The target is the divalent-cation tolerance protein CutA from Candidatus Buchananbacteria.

Target sequence: MLVVINVTCRNRKEATVIARALLKKKLVACVNLAPVDSVYWWENKLVTSRETALACKTVARNVHAAMKLIEQLHSYGVPVITVEKVIANKKALDWAANVTNH

Starting nanobody, numbered sequentially along the chain: QVQLVESGGGSAQPGGSLRLSCAVSGSIAGVRRVGWFRQAPGKQRELVARIFSIGGTPNYADSVKGRFTISRDNGWNTVYLQSNSLKPEDSAVYYCNVLRYNEETVEINDYWGQGTQVTVSS

This is the structural model for those sequences.
Amino acid sequence: MLVVINVTCRNRKEATVIARALLKKKLVACVNLAPVDSVYWWENKLVTSRETALACKTVARNVHAAMKLIEQLHSYGVPVITVEKVIANKKALDWAANVTNH
Amino acid sequence: QVQLVESGGGSAQPGGSLRLSCAVSGSIAGVRRVGWFRQAPGKQRELVARIFSIGGTPNYADSVKGRFTISRDNGWNTVYLQSNSLKPEDSAVYYCNVLRYNEETVEINDYWGQGTQVTVSS
């Protein structure tokens, strides 16, 4: 089962540190980084900020370890980390399984 | 190797204040974050406050926001927790924590102090 782990970071520098850590530990097969404008509740106000979103492709067996590493390195008090199970072409699933930890 | 020694604990009355200090010795290279955790008897250790070397707003547990302030010196040799408006539920052993991260090896090392007791009378 291919999964996508999503998390947003305060900026590209933090996102790059986390992405490189995940890849070097072979917990994910690839990471997409994208700038986003986020709108959210903060201290009873609606606020907007620029963040960097990470979309990390991996396989189910690596999810717990990947989430733990993200939490260890992330500078937010409570980073929101979500996981999506996806239908993927077989070659992409096989590649992700092959390049990541067992 | 990093060694951490907490001080400044003790007894306080409700509404009182204590200033906790954590002396950090050894190599500070690669310090990613420093913080304070606490553990009351029969409870799990919980985050109180922490700051990151990359900057940003310190993280605080909801139970201490507005009452506690974490800070550090410029050299990362001392980390402080100013604990104001103390309540009996703040009674716990307080631990200093330092996380080092090596980007080249992806090594994460957590260091903990021995703890300092804070007791707030009920």

All structures here, and all verdicts on whether binding improves, weakens or holds, come from computation rather than measurement.

The first variant combines N59A in the binder's CDR2 with V106Y in CDR3. The starting design has no reliable modelled pose, so neither original residue has identifiable partners. The model suggests that the pair leaves affinity for the target lower than before. The variant cannot be placed reliably either, so contacts offer no explanation, and the starting sequence remains the working design.

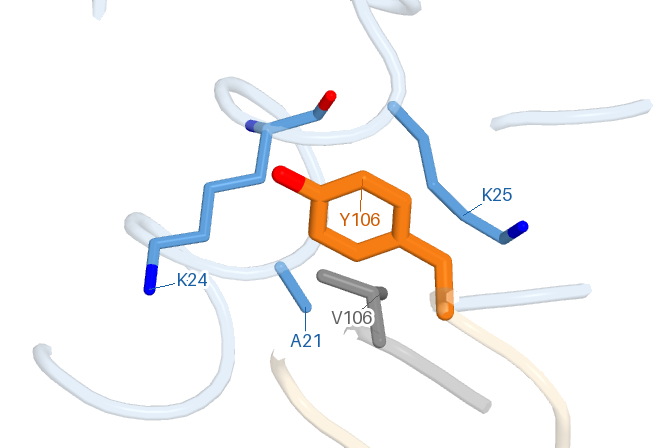
V106Y near target residues A21, K24 and K25, with the old side chain in gray, the new one in orange and the target's residues in blue. In every panel, a dashed line is a polar contact in that particular model; the text follows the consensus of the predictions, so the two can differ.

L99F replaces a CDR3 leucine, whose contacts are likewise unknown, with an aromatic residue. As a variant of the working design, it is predicted to be about equally effective. The pose is still unresolved, and L99 is kept.

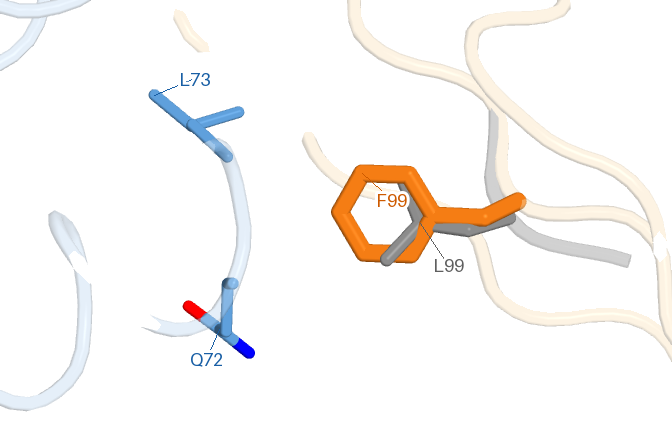
L99F, shown with target residues Q72 and L73.

I108V shortens another CDR3 side chain of undetermined contacts by one carbon. Per the model, this probably does little to alter affinity. The substitution is chemically conservative and brings no clearer pose, so I108 stays.

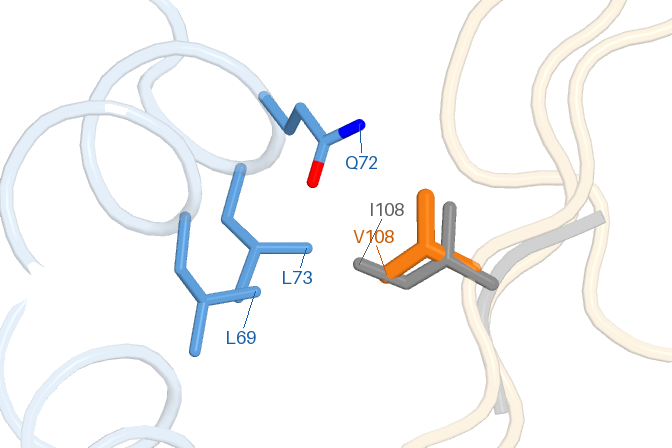
I108V alongside L69, Q72 and L73 of the target.

Y101L exchanges a CDR3 tyrosine, also without assigned partners, for leucine. When you put it into the binder, predicted affinity falls. The loss of the ring or its hydroxyl may be responsible, although there is no dependable structure to check. Y101 is retained.

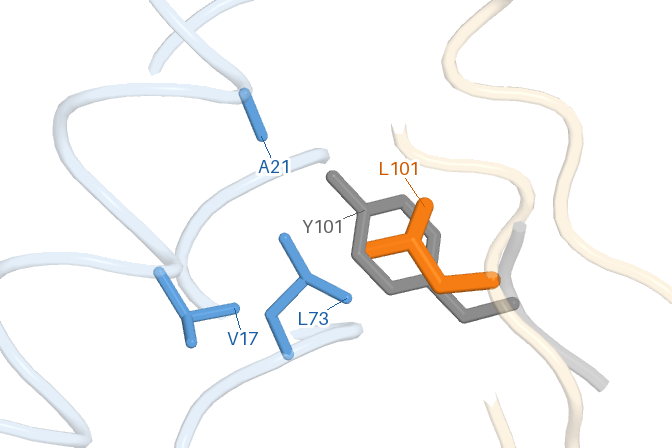
Y101L with the target's V17, A21 and L73.

R33K swaps one positive side chain for another in CDR1, where the arginine's contacts are unresolved. The model suggests that it leaves affinity higher than before. A well-defined pose now emerges, in which K33 donates hydrogen bonds to the backbone of target residues E71, Q72 and H74. These lie where a helix ends, and the exposed carbonyls of a helix end are good partners for a positive donor. The contacts do not reveal why arginine does less well in this sequence. The R33K variant becomes the working design.

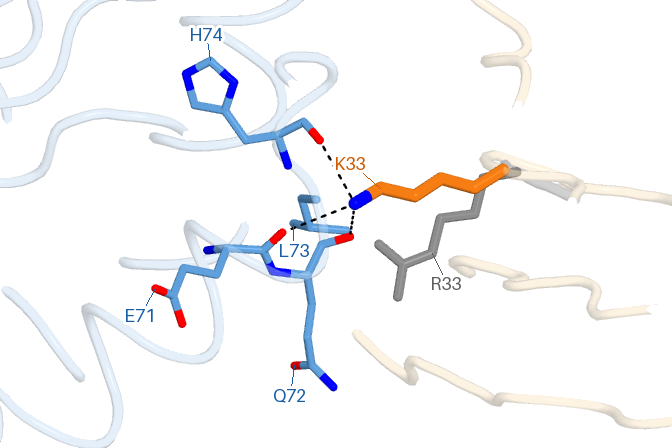
R33K beside target residues E71, Q72, L73 and H74.

V106G removes a CDR3 side chain that, in this pose, rests against the target's A21, K24 and K25, while its backbone hydrogen-bonds to K25. The variant is predicted to be a weaker binder, and its placement becomes uncertain. Valine probably supplies useful nonpolar contact with the alanine and the lysine stems, and glycine may also loosen the loop. V106 is kept.

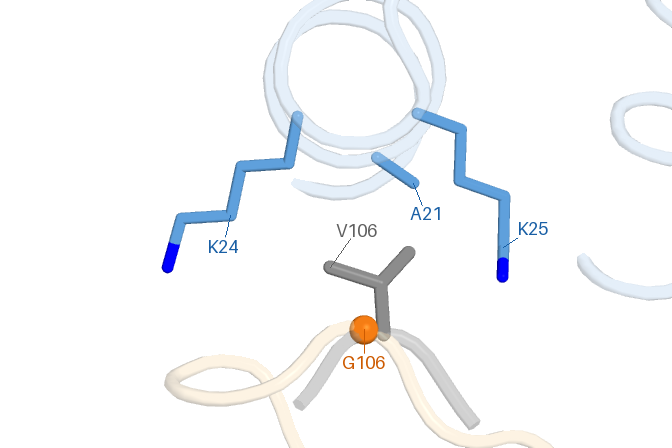
V106G opposite A21, K24 and K25 on the target.

K33M replaces the lysine bonded to the backbone of target E71, Q72 and H74 with an uncharged residue of similar length. Per the model, it probably lowers affinity sharply. No reliable pose survives. Methionine cannot donate side-chain hydrogen bonds, which suggests that the charged tip matters more than the chain carrying it. K33 stays.

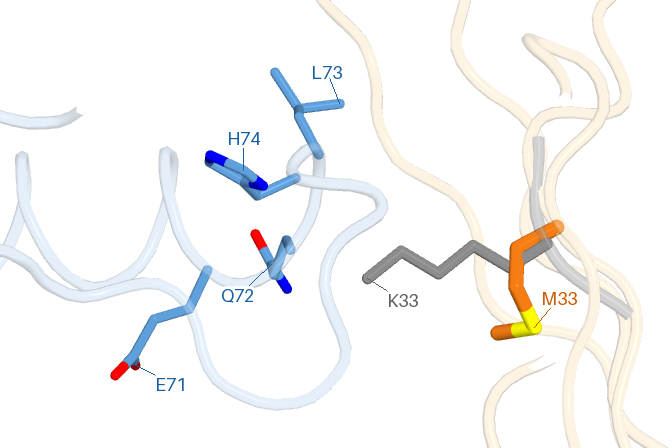
K33M, drawn with the target segment from E71 to H74.

I54V trims a CDR2 residue that lies against target E14 and S75. With this substitution in the binder, predicted affinity roughly holds. V54 only grazes target R10 and S75, and the binder's R32 loses its salt bridge to target E14, while binder N59 settles against target G77. These changes may offset one another, and the working design keeps I54.

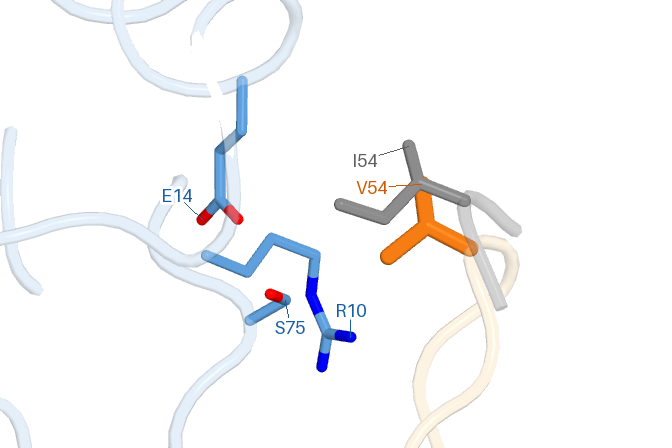
I54V among target residues R10, E14 and S75.

E103D and I108R are introduced together in CDR3. E103 hydrogen-bonds through its backbone to target K24, and I108 nestles against target Q72 and L73. The model suggests that the pair leaves affinity far lower than before, with no trustworthy pose. Placing a charge against leucine is a plausible cause, but the effect of the shorter acid cannot be separated from it. Neither is adopted.

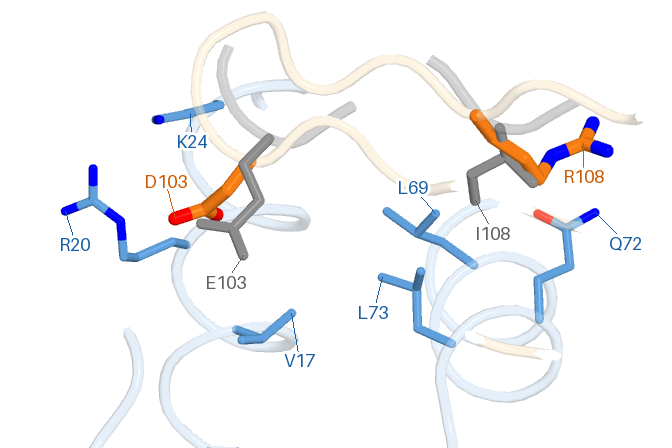
E103D and I108R with target residues V17, R20, K24, L69, Q72 and L73.

The next variant pairs Y101P with V106I. Y101 covers the target's hydrophobic V17, A21 and L73, while V106 meets A21, K24 and K25. The variant is predicted to be a much weaker binder, and it cannot be positioned with confidence. Proline removes the aromatic surface and constrains the backbone, so it is the likelier culprit, although the isoleucine may contribute. Both substitutions are discarded.

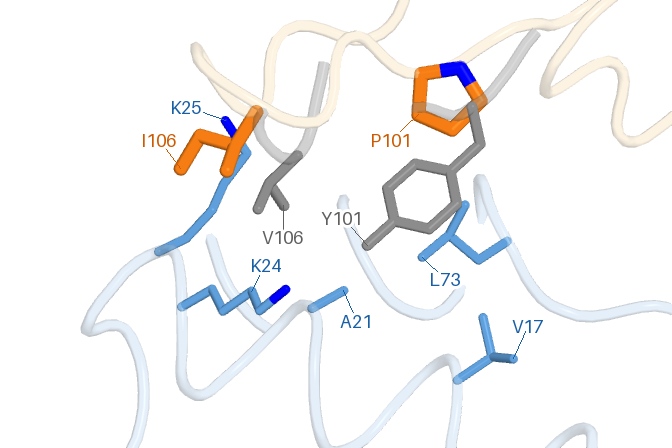
Y101P and V106I, superimposed on the earlier design's pose, with target V17, A21, K24, K25 and L73.

N59Q and V106W enlarge two binder residues. N59 only brushes target G77, and V106 occupies the surface formed by target A21, K24 and K25. Per the model, the combination probably lowers affinity. The pose again becomes indefinite. Tryptophan may be too bulky for this site, as tyrosine may have been, but both were tested alongside a change at position 59. The working design is unchanged.

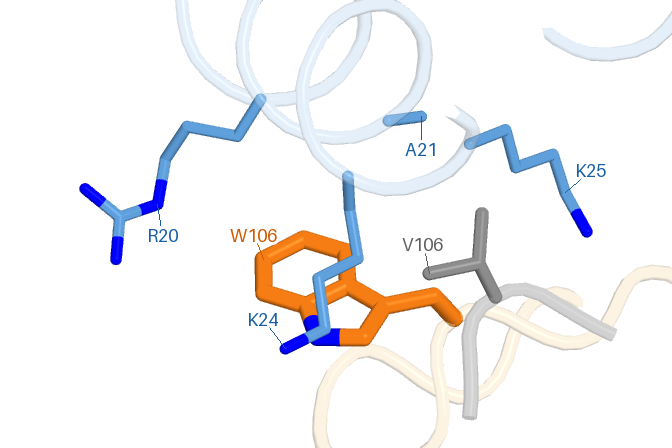
V106W next to the target's R20, A21, K24 and K25.

R32Y replaces a CDR1 arginine that forms a salt bridge with target E14 and both touches L73 and hydrogen-bonds to its backbone. When you put tyrosine here, predicted affinity rises. Y32 preserves those interactions with L73 and also contacts target V17, so a ring on this hydrophobic patch appears to be worth more than the salt bridge.

Other contacts adjust as well. Binder I54 moves from target S75 to K13, and the backbones of binder I54 and T57 form hydrogen bonds to target N11 and R10, respectively. The bonds from binder K33 to target E71 and from binder V106 to target K25 are lost. R32Y joins R33K in the working design.

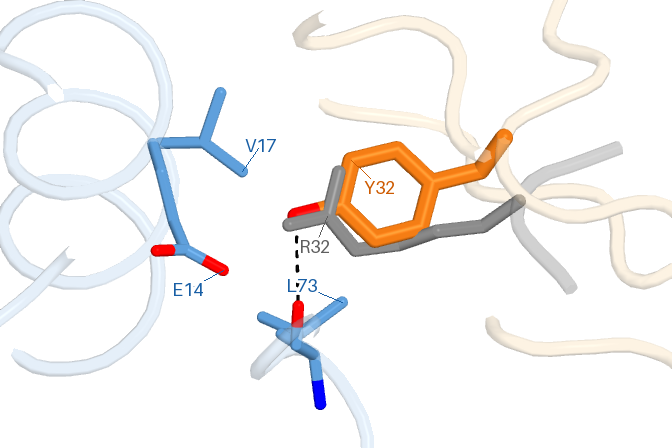
R32Y with target residues E14, V17 and L73.

T57W introduces a large ring at a CDR2 position whose backbone hydrogen-bonds to target R10. The model suggests that it leaves affinity about where it was. W57 makes the same backbone bond and gains no packing, which probably explains why its size brings no benefit in this setting. T57 is retained.

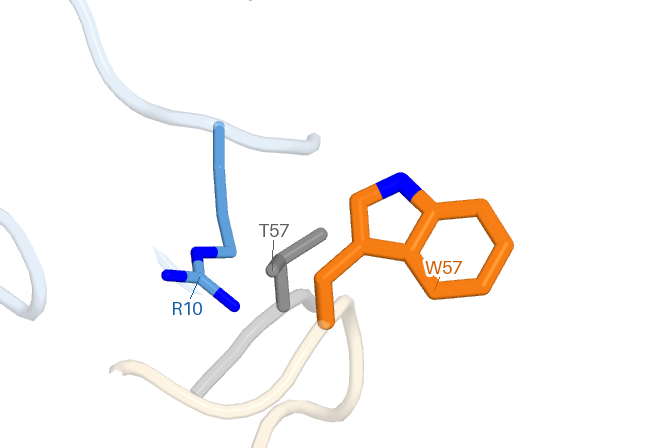
T57W beside the target's R10.

F52S and G55T alter CDR2 together. F52 lies against target R10 and S75, and the backbone of G55 hydrogen-bonds to R10. The variant is predicted to be a stronger binder. S52 touches only S75, while T55 contacts target R10, E14 and S75 and hydrogen-bonds to S75. Binder N59 gains contact with target G77, whereas binder I54 and T57 give up their interactions with target R10 and N11.

Shrinking one residue may make room for the other, whose hydroxyl suits this polar surface. Neither substitution is tested alone, so they share the credit, and both are carried forward.

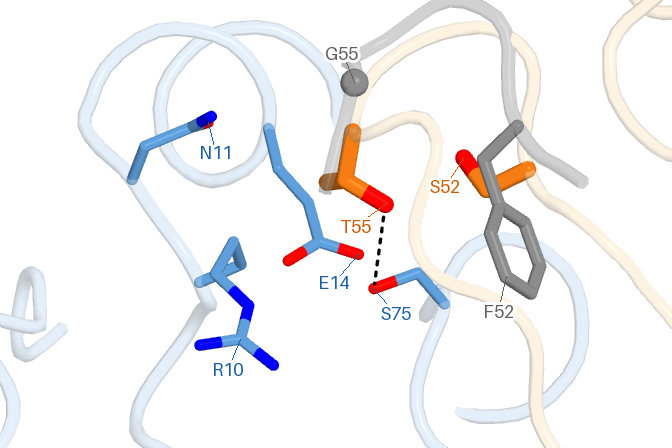
F52S and G55T with target residues R10, N11, E14 and S75.

T57W is now combined with P58I. In the current working design, T57 makes only glancing contact with target R10 and S75, and P58 has no persistent partner. Per the model, the pair probably boosts affinity. W57 packs against target R10, S75 and Y76, and binder N59 trades its packing on target G77 for a hydrogen bond to that residue's backbone. I58 makes no lasting contact.

Tryptophan's broad face suits arginine and tyrosine neighbours, yet the same substitution was neutral earlier. Removing the proline, the preceding changes at 52 and 55, or both may allow the ring to reach them. The working design takes both substitutions.

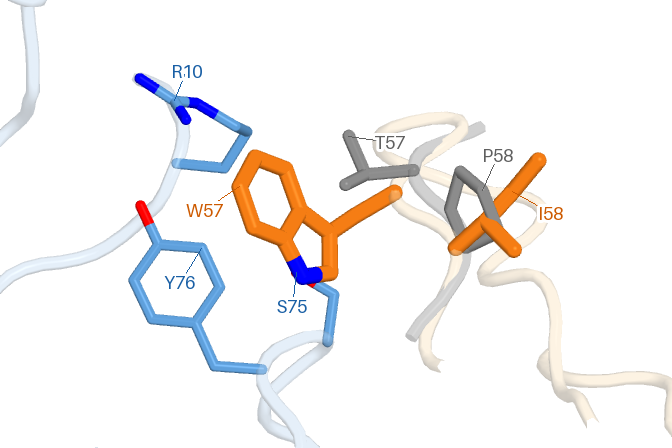
T57W and P58I near R10, S75 and Y76 of the target.

K33R restores the original arginine in place of the lysine, which now bonds to the backbone of target Q72 and H74. When you put it back, predicted affinity is essentially unchanged. R33 makes the same bonds, and binder R50 gains one to the backbone of target Y76. Either positive donor seems to serve here, so lysine's earlier advantage apparently depended on the surrounding sequence. K33 is kept.

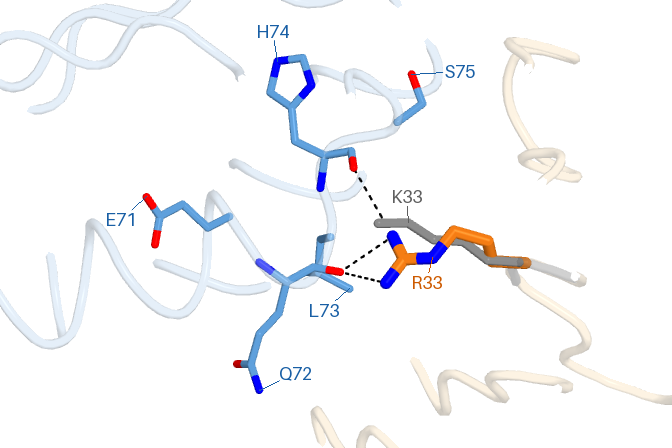
K33R, shown with the target stretch from E71 to S75.

W57T and V106G reduce side chains in different loops. W57 rests on target R10, S75 and Y76, and V106 on target A21, K24, K25 and L69. The model suggests that the pair leaves affinity lower than before. T57 reaches only S75, and G106 offers just a backbone hydrogen bond to K25. Lost packing is the likely cause, consistent with the earlier result for V106G alone, although each site's share is unknown. Neither change is kept.

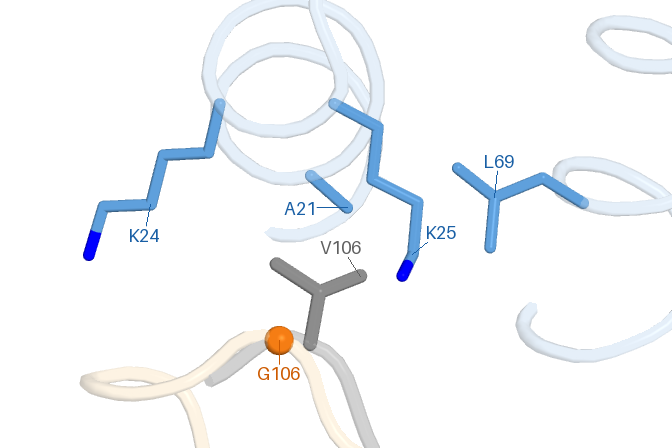
V106G with target residues A21, K24, K25 and L69.

T55R is paired with E103D. T55 sits among target R10, E14 and S75, hydrogen-bonding to S75, and the backbone of E103 bonds to target K24. The variant is predicted to be a far weaker binder and has no dependable pose. Arginine may crowd the threonine's site or be repelled by R10. However, E103D is present in an earlier large decline too, so it may be responsible. Both are set aside.

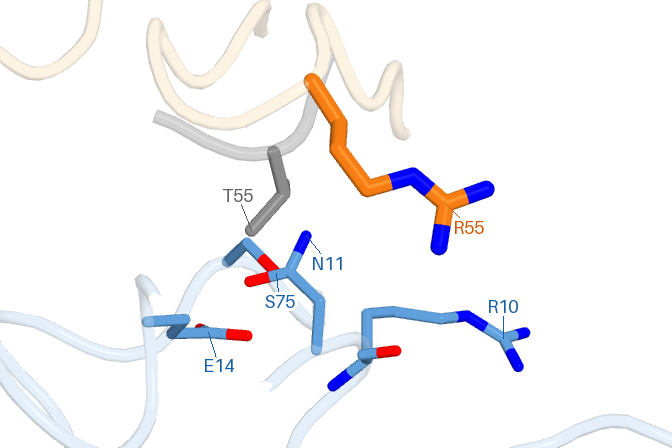
T55R amid the target's R10, N11, E14 and S75.

Y101T puts a small polar residue in place of the ring that contacts target V17 and L73. Per the model, it probably lowers affinity greatly. T101 touches only V17, and the binder shifts. Its I54 moves from target K13 to R10 and S75, while its T55 leaves target E14 and exchanges its hydrogen bond to S75 for one to that residue's backbone. Together with the leucine and proline variants, this suggests that the ring helps seat the whole binder. Y101 stays.

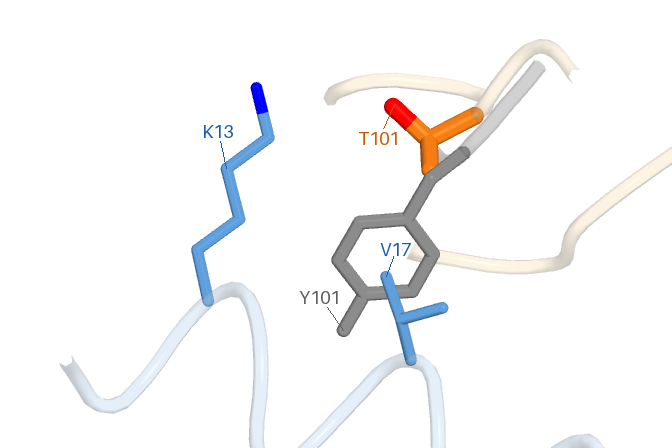
Y101T with target K13 and V17, the old binder superimposed on the new pose.

The best design overall carries R32Y, R33K, F52S, G55T, T57W and P58I. It has a well-defined modelled interface and is predicted to bind far better than the starting nanobody.

Final sequence: QVQLVESGGGSAQPGGSLRLSCAVSGSIAGVYKVGWFRQAPGKQRELVARISSITGWINYADSVKGRFTISRDNGWNTVYLQSNSLKPEDSAVYYCNVLRYNEETVEINDYWGQGTQVTVSS

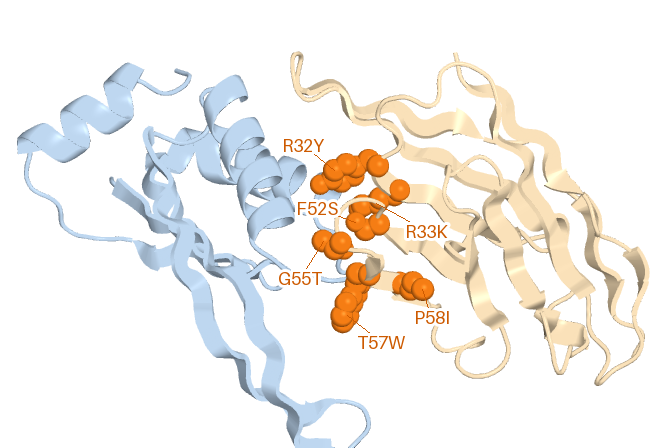
The final complex, with the target in pale blue, the binder in pale orange and side chains that differ from the start as orange spheres.

Against this target, the predictions favor aromatic residues at binder positions 32 and 101, covering the hydrophobic patch at target V17 and L73. They also favor a positive hydrogen-bond donor at binder position 33, facing the backbone of target Q72 and H74. Lysine serves in both settings examined, and arginine matches it in the refined design. In CDR3, branched nonpolar residues complete the surface, with V106 against target A21, K24, K25 and L69, and I108 against target Q72 and L73.

In CDR2, the preferred arrangement has small polar residues at 52 and 55 beside target S75, and W57, accompanied by I58, against target R10, S75 and Y76. These gains come from paired substitutions and are best treated as pairs. Binder I54 adds packing on target K13 and V17, while N59 bonds to the backbone of target S75 and G77.

The predictions argue most directly against an uncharged methionine at binder position 33, loss of the ring at 101 and glycine at 106. Bulky aromatics at 106, arginine at 55 or 108, and aspartate at 103 also look unfavorable, though each is seen only in combination with another change.